Client: My target is a bacterial biotin/lipoyl-binding protein: MPGFIRKVLVVNGQTVKKGDRLAVLEAMKMEHALTAPFDGIVKQVFFKEGDRVGQDEIIVKLEAEAKKTT

My starting design is an antibody Fv: VH: EVKLLESGPGLVAPSESLSITCTISGFSHTKYVVSWIRQPPGKGLEWLGVIYFEGYATFNSLFKSRLSITRDNSKSQVFLEMDSLQTDDTAMYYCAKNGDPPSFAYWGQGTSVTVSS VL: EIVMTQSPKFMSTSIGDRVNITCKATQNVERLVTWYQQKPGQSPQALIFLASRRVTGVPARFTGSGSGTDFTLTINNVKSEDLADYFCLQDYGSEDTFGSGTKLEIK

A model of the two together, with the target as the first chain:
């Protein structure tokens, strides 16, 4: 079922850790948190509060940081 | 109004280095995500790399060995450096900033670079 | 590296026609494709993001479709102001890649 964006919790360029909440969606009167699947940096946020989104919509694109060895 | 302006040397001799500055101005409450893109005369667009606000960068693997992208956030500037230029590096060089959305929502006017003896 | 194979390279068309421009990715890029228009003497401007979503202000005659590896930009009812180069972009991977471009001329 399609839904809509309740909250956007990140901005372009923001560093995130695995598990960080990125957005909150509402579908069928239920809230769903979108969380970061890995540590990274927000490359692009595609939607804002109130936007309608489809099933399997990409809401935030992350860039995975390459592991840096000291 | 977000504006980007590229400033570069214009003419570069073969085997020399290129340095271009992108100055970003205008109202913004978000961190910058900025890419460098070039366009050889009469040809298509070629992505060179991206830099994120805190300095992490990724590059086109074809150019990675001779590219450096850095930024000075206190001056709202992003820098492109490229070594060992050849004549086929002649192009218009752009910086572009991601929007909310899309990617590359704001482009500079470009700066022309000619590699010639 | 993800290659975006764009076709046609060149198209000559008439006002009122429908035009299809395609991009094919060498691997699955989901819906992470953006289409750009570059009018003569100008910097590129975004038309479509996420394969099918129009950027605010873009005329409805521009539509995008596809996911995975095959993507199409469609221009319905072509107008004289649509004279431009058109490019797709994938930003699925850590390296962004543009298609080679399509030059659209109006007869």
């Amino acid at each position: 079922m399609p839904g809509f964006i309740r909250k956007v919790l990140v901005v372009n360029g923001q560093t995130v850790k695995k598990g960080d909440r990125l957005a909150v969606l509402e579908a069928m009167k239920m809230e769903h948190a979108l969380t970061a699947p890995f540590d990274g940096i927000v490359k692009q946020v595609f939607f804002k509060e109130g936007d309608r989104v489809g099933q399997d919509e990409i809401i935030v694109k992350l860039e995975a940081e390459a592991k840096k060895t000291t | 109004e977000v504006k980007l302006l590229e400033s570069g040397p214009g003419l570069v001799a073969p085997s020399e280095s290129l340095s271009i500055t992108c100055t970003i101005s205008g109202f913004s409450h978000t961190k910058y995500v900025v890419s460098w893109i070039r366009q050889p005369p009469g040809k298509g667009l070629e992505w060179l790399g991206v830099i994120y606000f805190e300095g992490y960068a990724t590059f086109n693997s074809l150019f990675k060995s001779r590219l450096s992208i850095t930024r000075d956030n206190s001056k709202s500037q992003v820098f492109l450096e490229m070594d060992s230029l050849q004549t086929d590096d002649t192009a218009m060089y752009y910086c572009a900033k991601n929007g909310d959305p899309p990617s590359f929502a704001y482009w500079g006017q470009g700066t022309s670079v000619t590699v010639s003896s | 590296e993800i290659v975006m194979t764009q076709s046609p390279k060149f198209m000559s068309t008439s006002i009122g026609d429908r035009v299809n421009i395609t991009c094919k990715a060498t691997q699955n890029v989901e819906r992470l494709v953006t289409w750009y228009q570059q009018k003569p003497g100008q910097s590129p401007q975004a038309l479509i993001f996420l394969a099918s979503r129009r950027v605010t202000g873009v005329p409805a005659r521009f539509t995008g479709s596809g996911s995975g590896t095959d993507f199409t930009l469609t221009i319905n009812n072509v107008k004289s102001e649509d004279l431009a180069d058109y490019f797709c972009l994938q930003d699925y991977g850590s390296e962004d890649t543009f298609g080679s471009g399509t030059k659209l001329e109006i007869k």

How does it sit?

Consultant: All structures and effects here are inferred from computer predictions, not measured. H: and L: mark the antibody's heavy and light chains, each numbered sequentially, and unprefixed residues are the target's. CDR-H3 lies along N12, K43, Q44 and F46, while CDR-H2 covers I41 and the stretch from E63 to A66. The light chain gathers around F46, F47 and I58 and makes salt bridges to K43 and E57. Each step is compared with the template, the best design so far.

Client: H:G99, in CDR-H3, hydrogen-bonds through its backbone to N12 and Q44. Would H:G99Y be considered an affinity-maturing change?

Consultant: No, it erodes predicted affinity. Tyrosine keeps those bonds and leans on Q44 and F46, but H:D100 loses its bond to N12, H:S103 its bond to Q44 and H:Y56 its bond to A66. Accommodating the ring probably shifts the loop, so glycine stays.

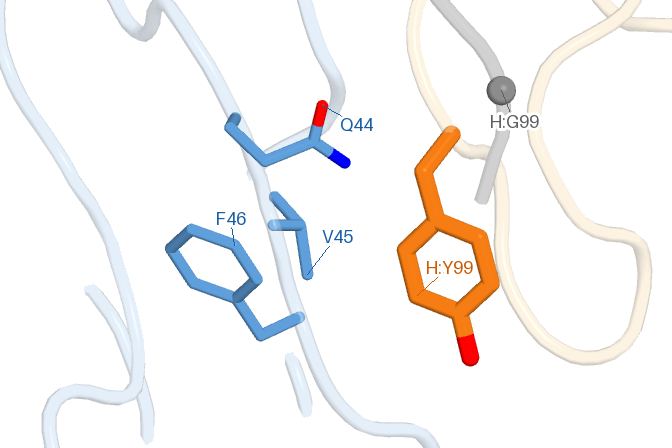
H:G99Y beside Q44, V45 and F46, with the old side chain gray, the new one orange and target residues blue. The close-ups each come from a single predicted structure, whose polar contacts are dashed; a bond that most other predictions lack is treated as absent in the text.

Client: L:R53, in CDR-L2, rests on F47, bonds to the R52 backbone and forms the salt bridge with E57. Assume L:R53S is introduced. Is binding predicted to drop?

Consultant: Yes, sharply. The model no longer settles on a reliable pose, so there are no new contacts to read. Serine presumably lacks both the reach for F47 and the charge for E57.

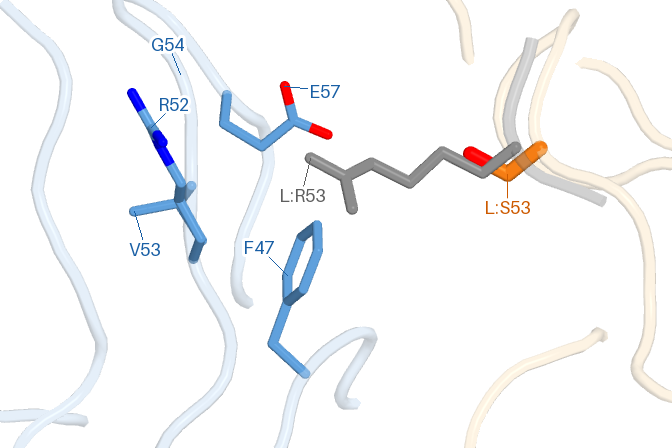
L:R53S with F47, R52 and E57.

Client: H:Y56, in CDR-H2, touches I41 and E65 and bonds to the A66 backbone. Give a verdict on H:Y56I: tighter, looser or the same?

Consultant: Looser, by prediction. Isoleucine holds only I41, although H:E54 gains a bond to T15. A shorter aliphatic side chain apparently cannot cover the same surface as the ring.

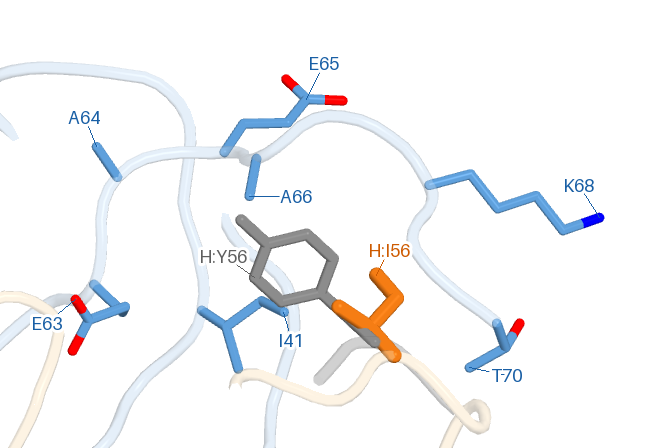
H:Y56I with I41, E65 and A66.

Client: The backbone of H:S103, in CDR-H3, bonds to Q44. Does the H:S103Q variant bind more tightly than the template?

Consultant: Yes, it is modelled as tighter and becomes the template. Glutamine makes the same backbone bond, while H:K31 now meets G13 and H:Y52 bonds to E63. Its side chain gains no target contact, so the benefit may be indirect.

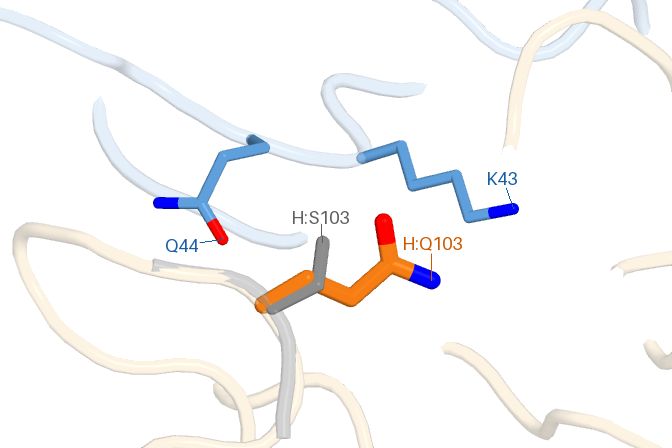
H:S103Q with K43 and Q44.

Client: H:P101, in the same loop, sits against F46. If we introduce H:P101A, should we expect the binder to improve?

Consultant: No, expect a decline. Alanine still touches F46, but the bond from H:Y52 to E63 disappears. Proline restricts the backbone, and that may help hold the loop in shape.

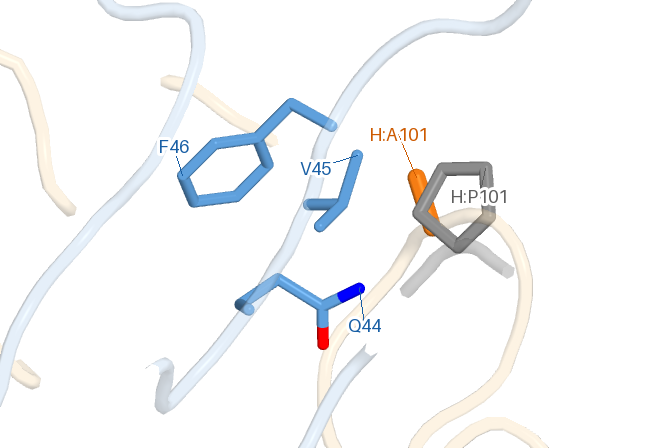
H:P101A with Q44, V45 and F46.

Client: Back to H:Y56, which lies against I41 and E65 and bonds to A66. Would H:Y56R mature affinity?

Consultant: No, predicted affinity falls. Arginine reaches both I41 and E65 and bonds to the A64 backbone instead, while H:Y52 loses E63. Length and positive charge seem to be poor substitutes for a rigid aromatic face, even beside these glutamates.

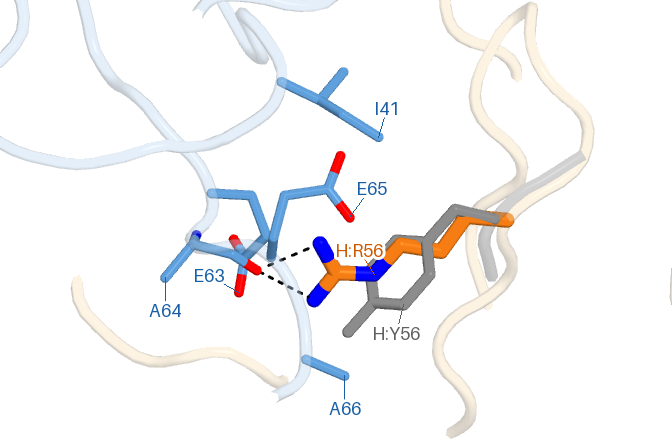
H:Y56R with I41, A64 and E65.

Client: L:D91, in CDR-L3, only grazes K43 and K61. Suppose we make L:D91L. Is binding predicted to drop?

Consultant: No, it's predicted to rise, and the leucine joins H:S103Q in the template. It nestles against F46, and the backbones of L:L91 and L:G93 both bond to K43, though a few heavy-chain contacts lapse. Despite the nearby lysines, this spot probably suits a modest nonpolar group better than a charge that is poorly paired.

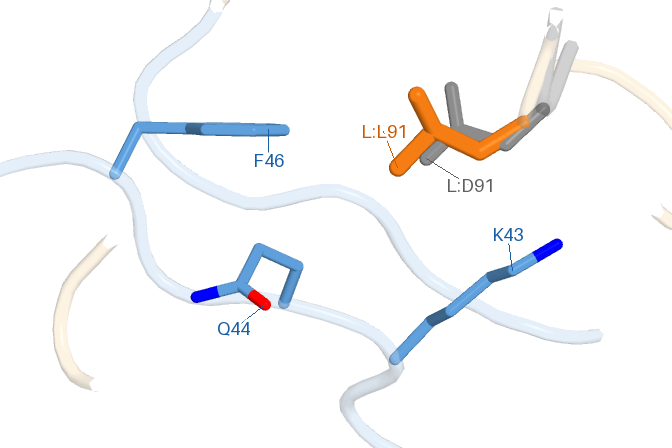
L:D91L with K43, Q44 and F46.

Client: H:A57, in CDR-H2, has no lasting contact with the target. What is the verdict on H:A57T?

Consultant: Tighter in the model, so it is carried forward too. Threonine pairs backbone to backbone with K67, also bonds to that backbone through its side chain, and touches T69. H:Y52 gains A66, and H:Y56 gains K67 and K68. The loop appears to catch the target's C-terminal tail, perhaps helped by threonine's preference for an extended backbone.

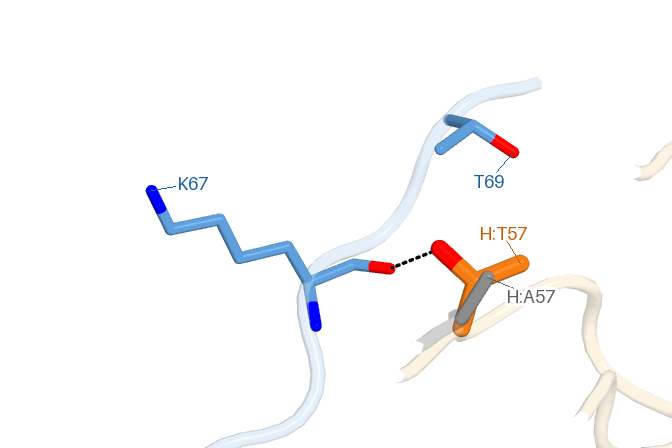
H:A57T with K67 and T69.

Client: H:Y56 now spans I41, A66, K67 and K68. Does H:Y56T bind more tightly than this template?

Consultant: No, less tightly, the prediction says. Only the I41 contact survives, H:T57 loses its bonds to K67, and H:Y52 loses A66. The ring likely serves as a platform for the tail, a job that none of its replacements does as well.

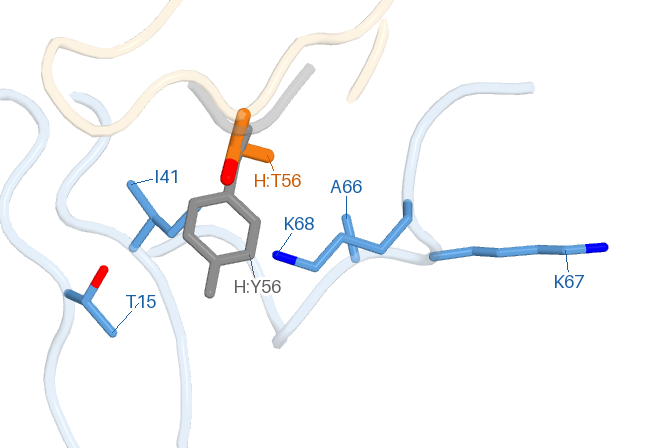
H:Y56T with I41, A66, K67 and K68.

Client: H:K31, in CDR-H1, just brushes V11. Should we expect an improvement from H:K31F?

Consultant: No, expect no meaningful change. Phenylalanine settles against V11 and Q14, but H:F53 gives up G13 and Q14. One ring seems to take over from another with no net benefit, and the template keeps lysine.

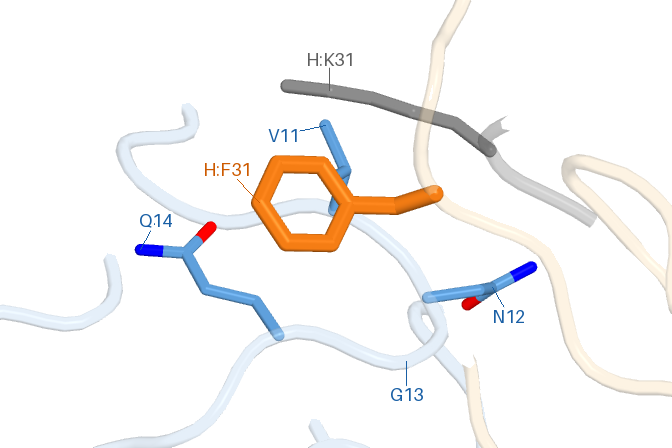
H:K31F with V11, G13 and Q14.

Client: L:R53 still engages F47, the R52 backbone and E57. Would L:R53K count as affinity-maturing?

Consultant: No, predicted affinity stays flat, and arginine remains. Lysine preserves the F47 contact and the salt bridge, losing only the bond to R52. Taken with the serine result, this suggests that a long, positive side chain matters and that the extra bond is dispensable.

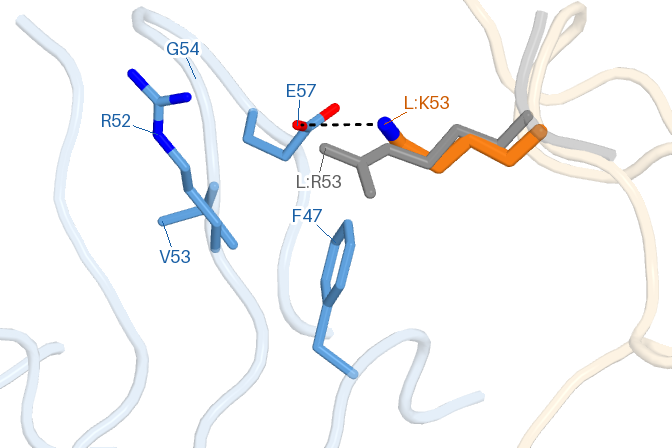
L:R53K with F47, R52 and E57.

Client: H:T57 bonds to the K67 backbone and touches T69. Assume we put in H:T57W. Is binding predicted to drop?

Consultant: No, it's predicted to stay level, so threonine stays. Tryptophan retains the backbone pairing with K67 and bonds to T69, while H:E54 loses T15. What these very different residues share, and alanine lacks, is that pairing and a reach to T69, which probably count for more than exact shape.

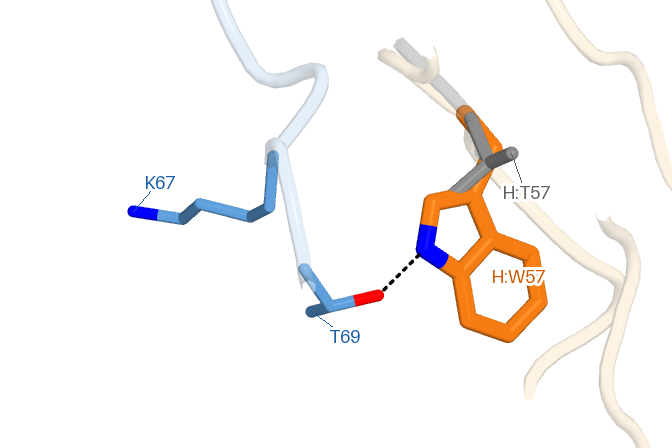
H:T57W with K67 and T69.

Client: Returning to H:P101 and its contact with F46, is H:P101F tighter, looser or the same?

Consultant: Looser, as computed. Phenylalanine spreads across F46, F47 and K48, yet neighboring H:D100 loses its bond to N12. With both a smaller and a larger residue faring worse, proline's hold on the loop's shape looks more valuable than added surface.

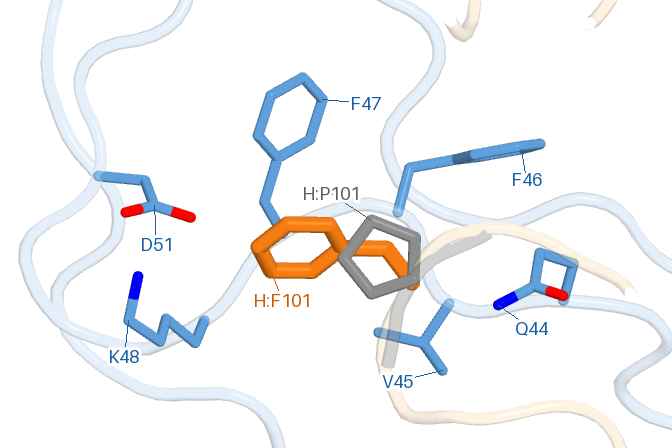
H:P101F with F46, F47 and K48.

Client: H:Y52, in CDR-H2, fits among G13, I41, E63 and A66. Does H:Y52W bind more tightly than the template?

Consultant: No, it is predicted to bind far less tightly. Tryptophan keeps I41 and E63 but exchanges G13 and A66 for K43. H:T57 loses its bonds to K67, and L:S94 its bond to E63. The larger ring probably crowds this site and dislodges the tail.

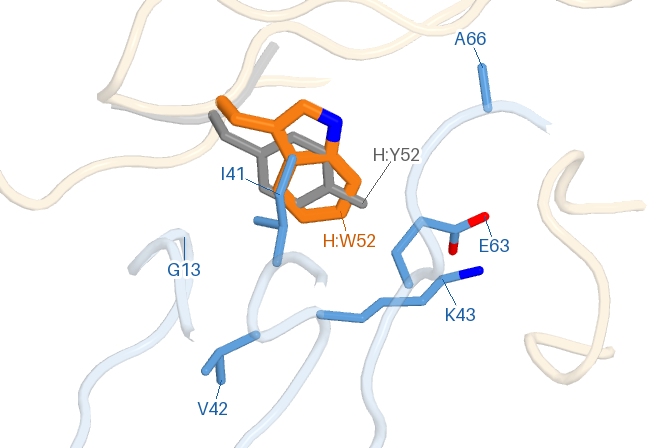
H:Y52W with G13, I41, K43, E63 and A66.

Client: L:Y92, in CDR-L3, bonds to K61 through its backbone. If we introduce L:Y92F, should the binder improve?

Consultant: No, expect much the same binding, with tyrosine left in place. Phenylalanine makes the same backbone bond, so the hydroxyl appears to contribute little.

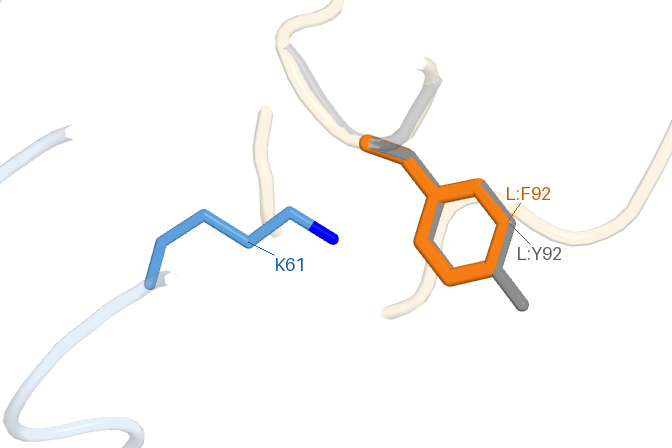
L:Y92F with K61.

Client: H:V33, in CDR-H1, lies against N12. Would H:V33K be an affinity-maturing change?

Consultant: No, it lowers modelled affinity. Lysine leaves N12 and bonds to the K43 backbone, while H:Y52 loses A66 and H:F53 loses G13 and Q14. A long, charged side chain likely disturbs the aromatic residues that a compact valine accommodates.

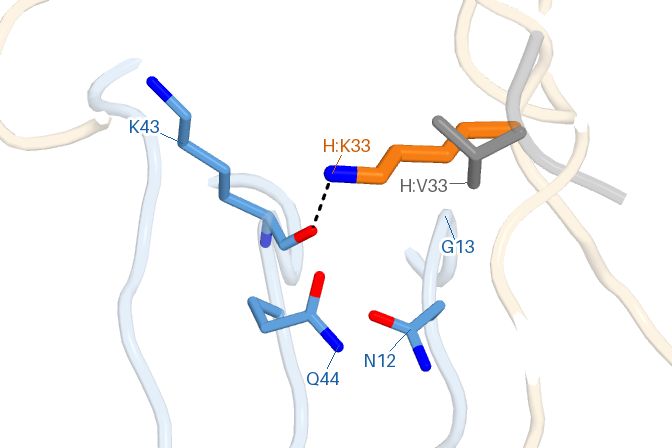
H:V33K with N12, G13 and K43.

Client: L:L91 touches F46, and its backbone bonds to K43. With L:L91Y, is binding predicted to drop?

Consultant: Yes, it's predicted to drop. Tyrosine makes the same contacts, so they don't explain the loss. It may simply be too bulky or too polar for the space that leucine fills.

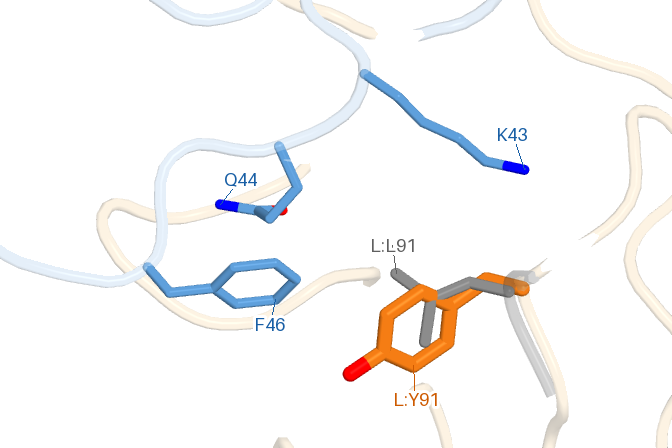
L:L91Y with K43, Q44 and F46.

Client: Which design comes out best overall?

Consultant: The one carrying H:A57T/H:S103Q/L:D91L. It has a confidently modelled interface and is predicted to bind far better than the starting design.

Its sequence is: VH: EVKLLESGPGLVAPSESLSITCTISGFSHTKYVVSWIRQPPGKGLEWLGVIYFEGYTTFNSLFKSRLSITRDNSKSQVFLEMDSLQTDDTAMYYCAKNGDPPQFAYWGQGTSVTVSS VL: EIVMTQSPKFMSTSIGDRVNITCKATQNVERLVTWYQQKPGQSPQALIFLASRRVTGVPARFTGSGSGTDFTLTINNVKSEDLADYFCLQLYGSEDTFGSGTKLEIK

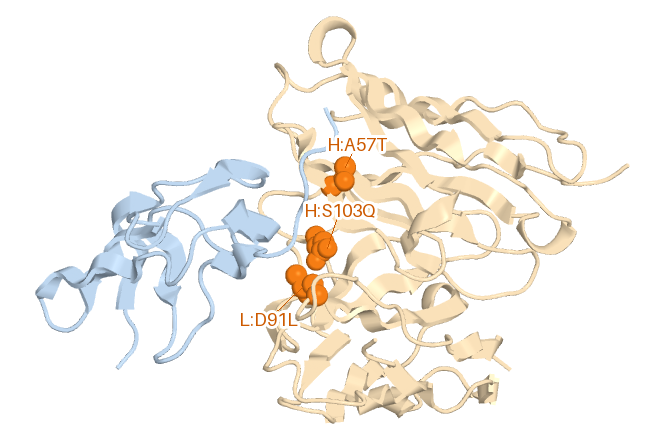
The final complex, with the target pale blue, the binder pale orange and the side chains that differ from the start as orange spheres.

Client: So what does this target want from a binder?

Consultant: The predictions favor nonpolar cover for F46, supplied by L:L32, L:F49, L:L50, H:P101 and a leucine at L:91. Beside that patch they favor a long, positive side chain at L:53, arginine or lysine, that lies on F47 and pairs with E57.

Around I41 they favor tyrosine at both H:52 and H:56, with a residue at H:57, such as threonine, that pairs with the K67 backbone and reaches T69. Along N12, K43 and Q44 they favor an undisturbed set of hydrogen bonds from CDR-H3, with glycine at H:99, proline at H:101 and glutamine at H:103, and a compact valine nearby at H:33. Both H:31 and L:92 tolerate phenylalanine without gaining from it.

They disfavor a short, neutral residue at L:53, a larger ring at H:52, loss of the ring at H:56, and aspartate or tyrosine at L:91. Extra bulk at H:33, H:99 or H:101 also lowers predicted binding, apparently because the new contacts come at the expense of those the neighbors already make.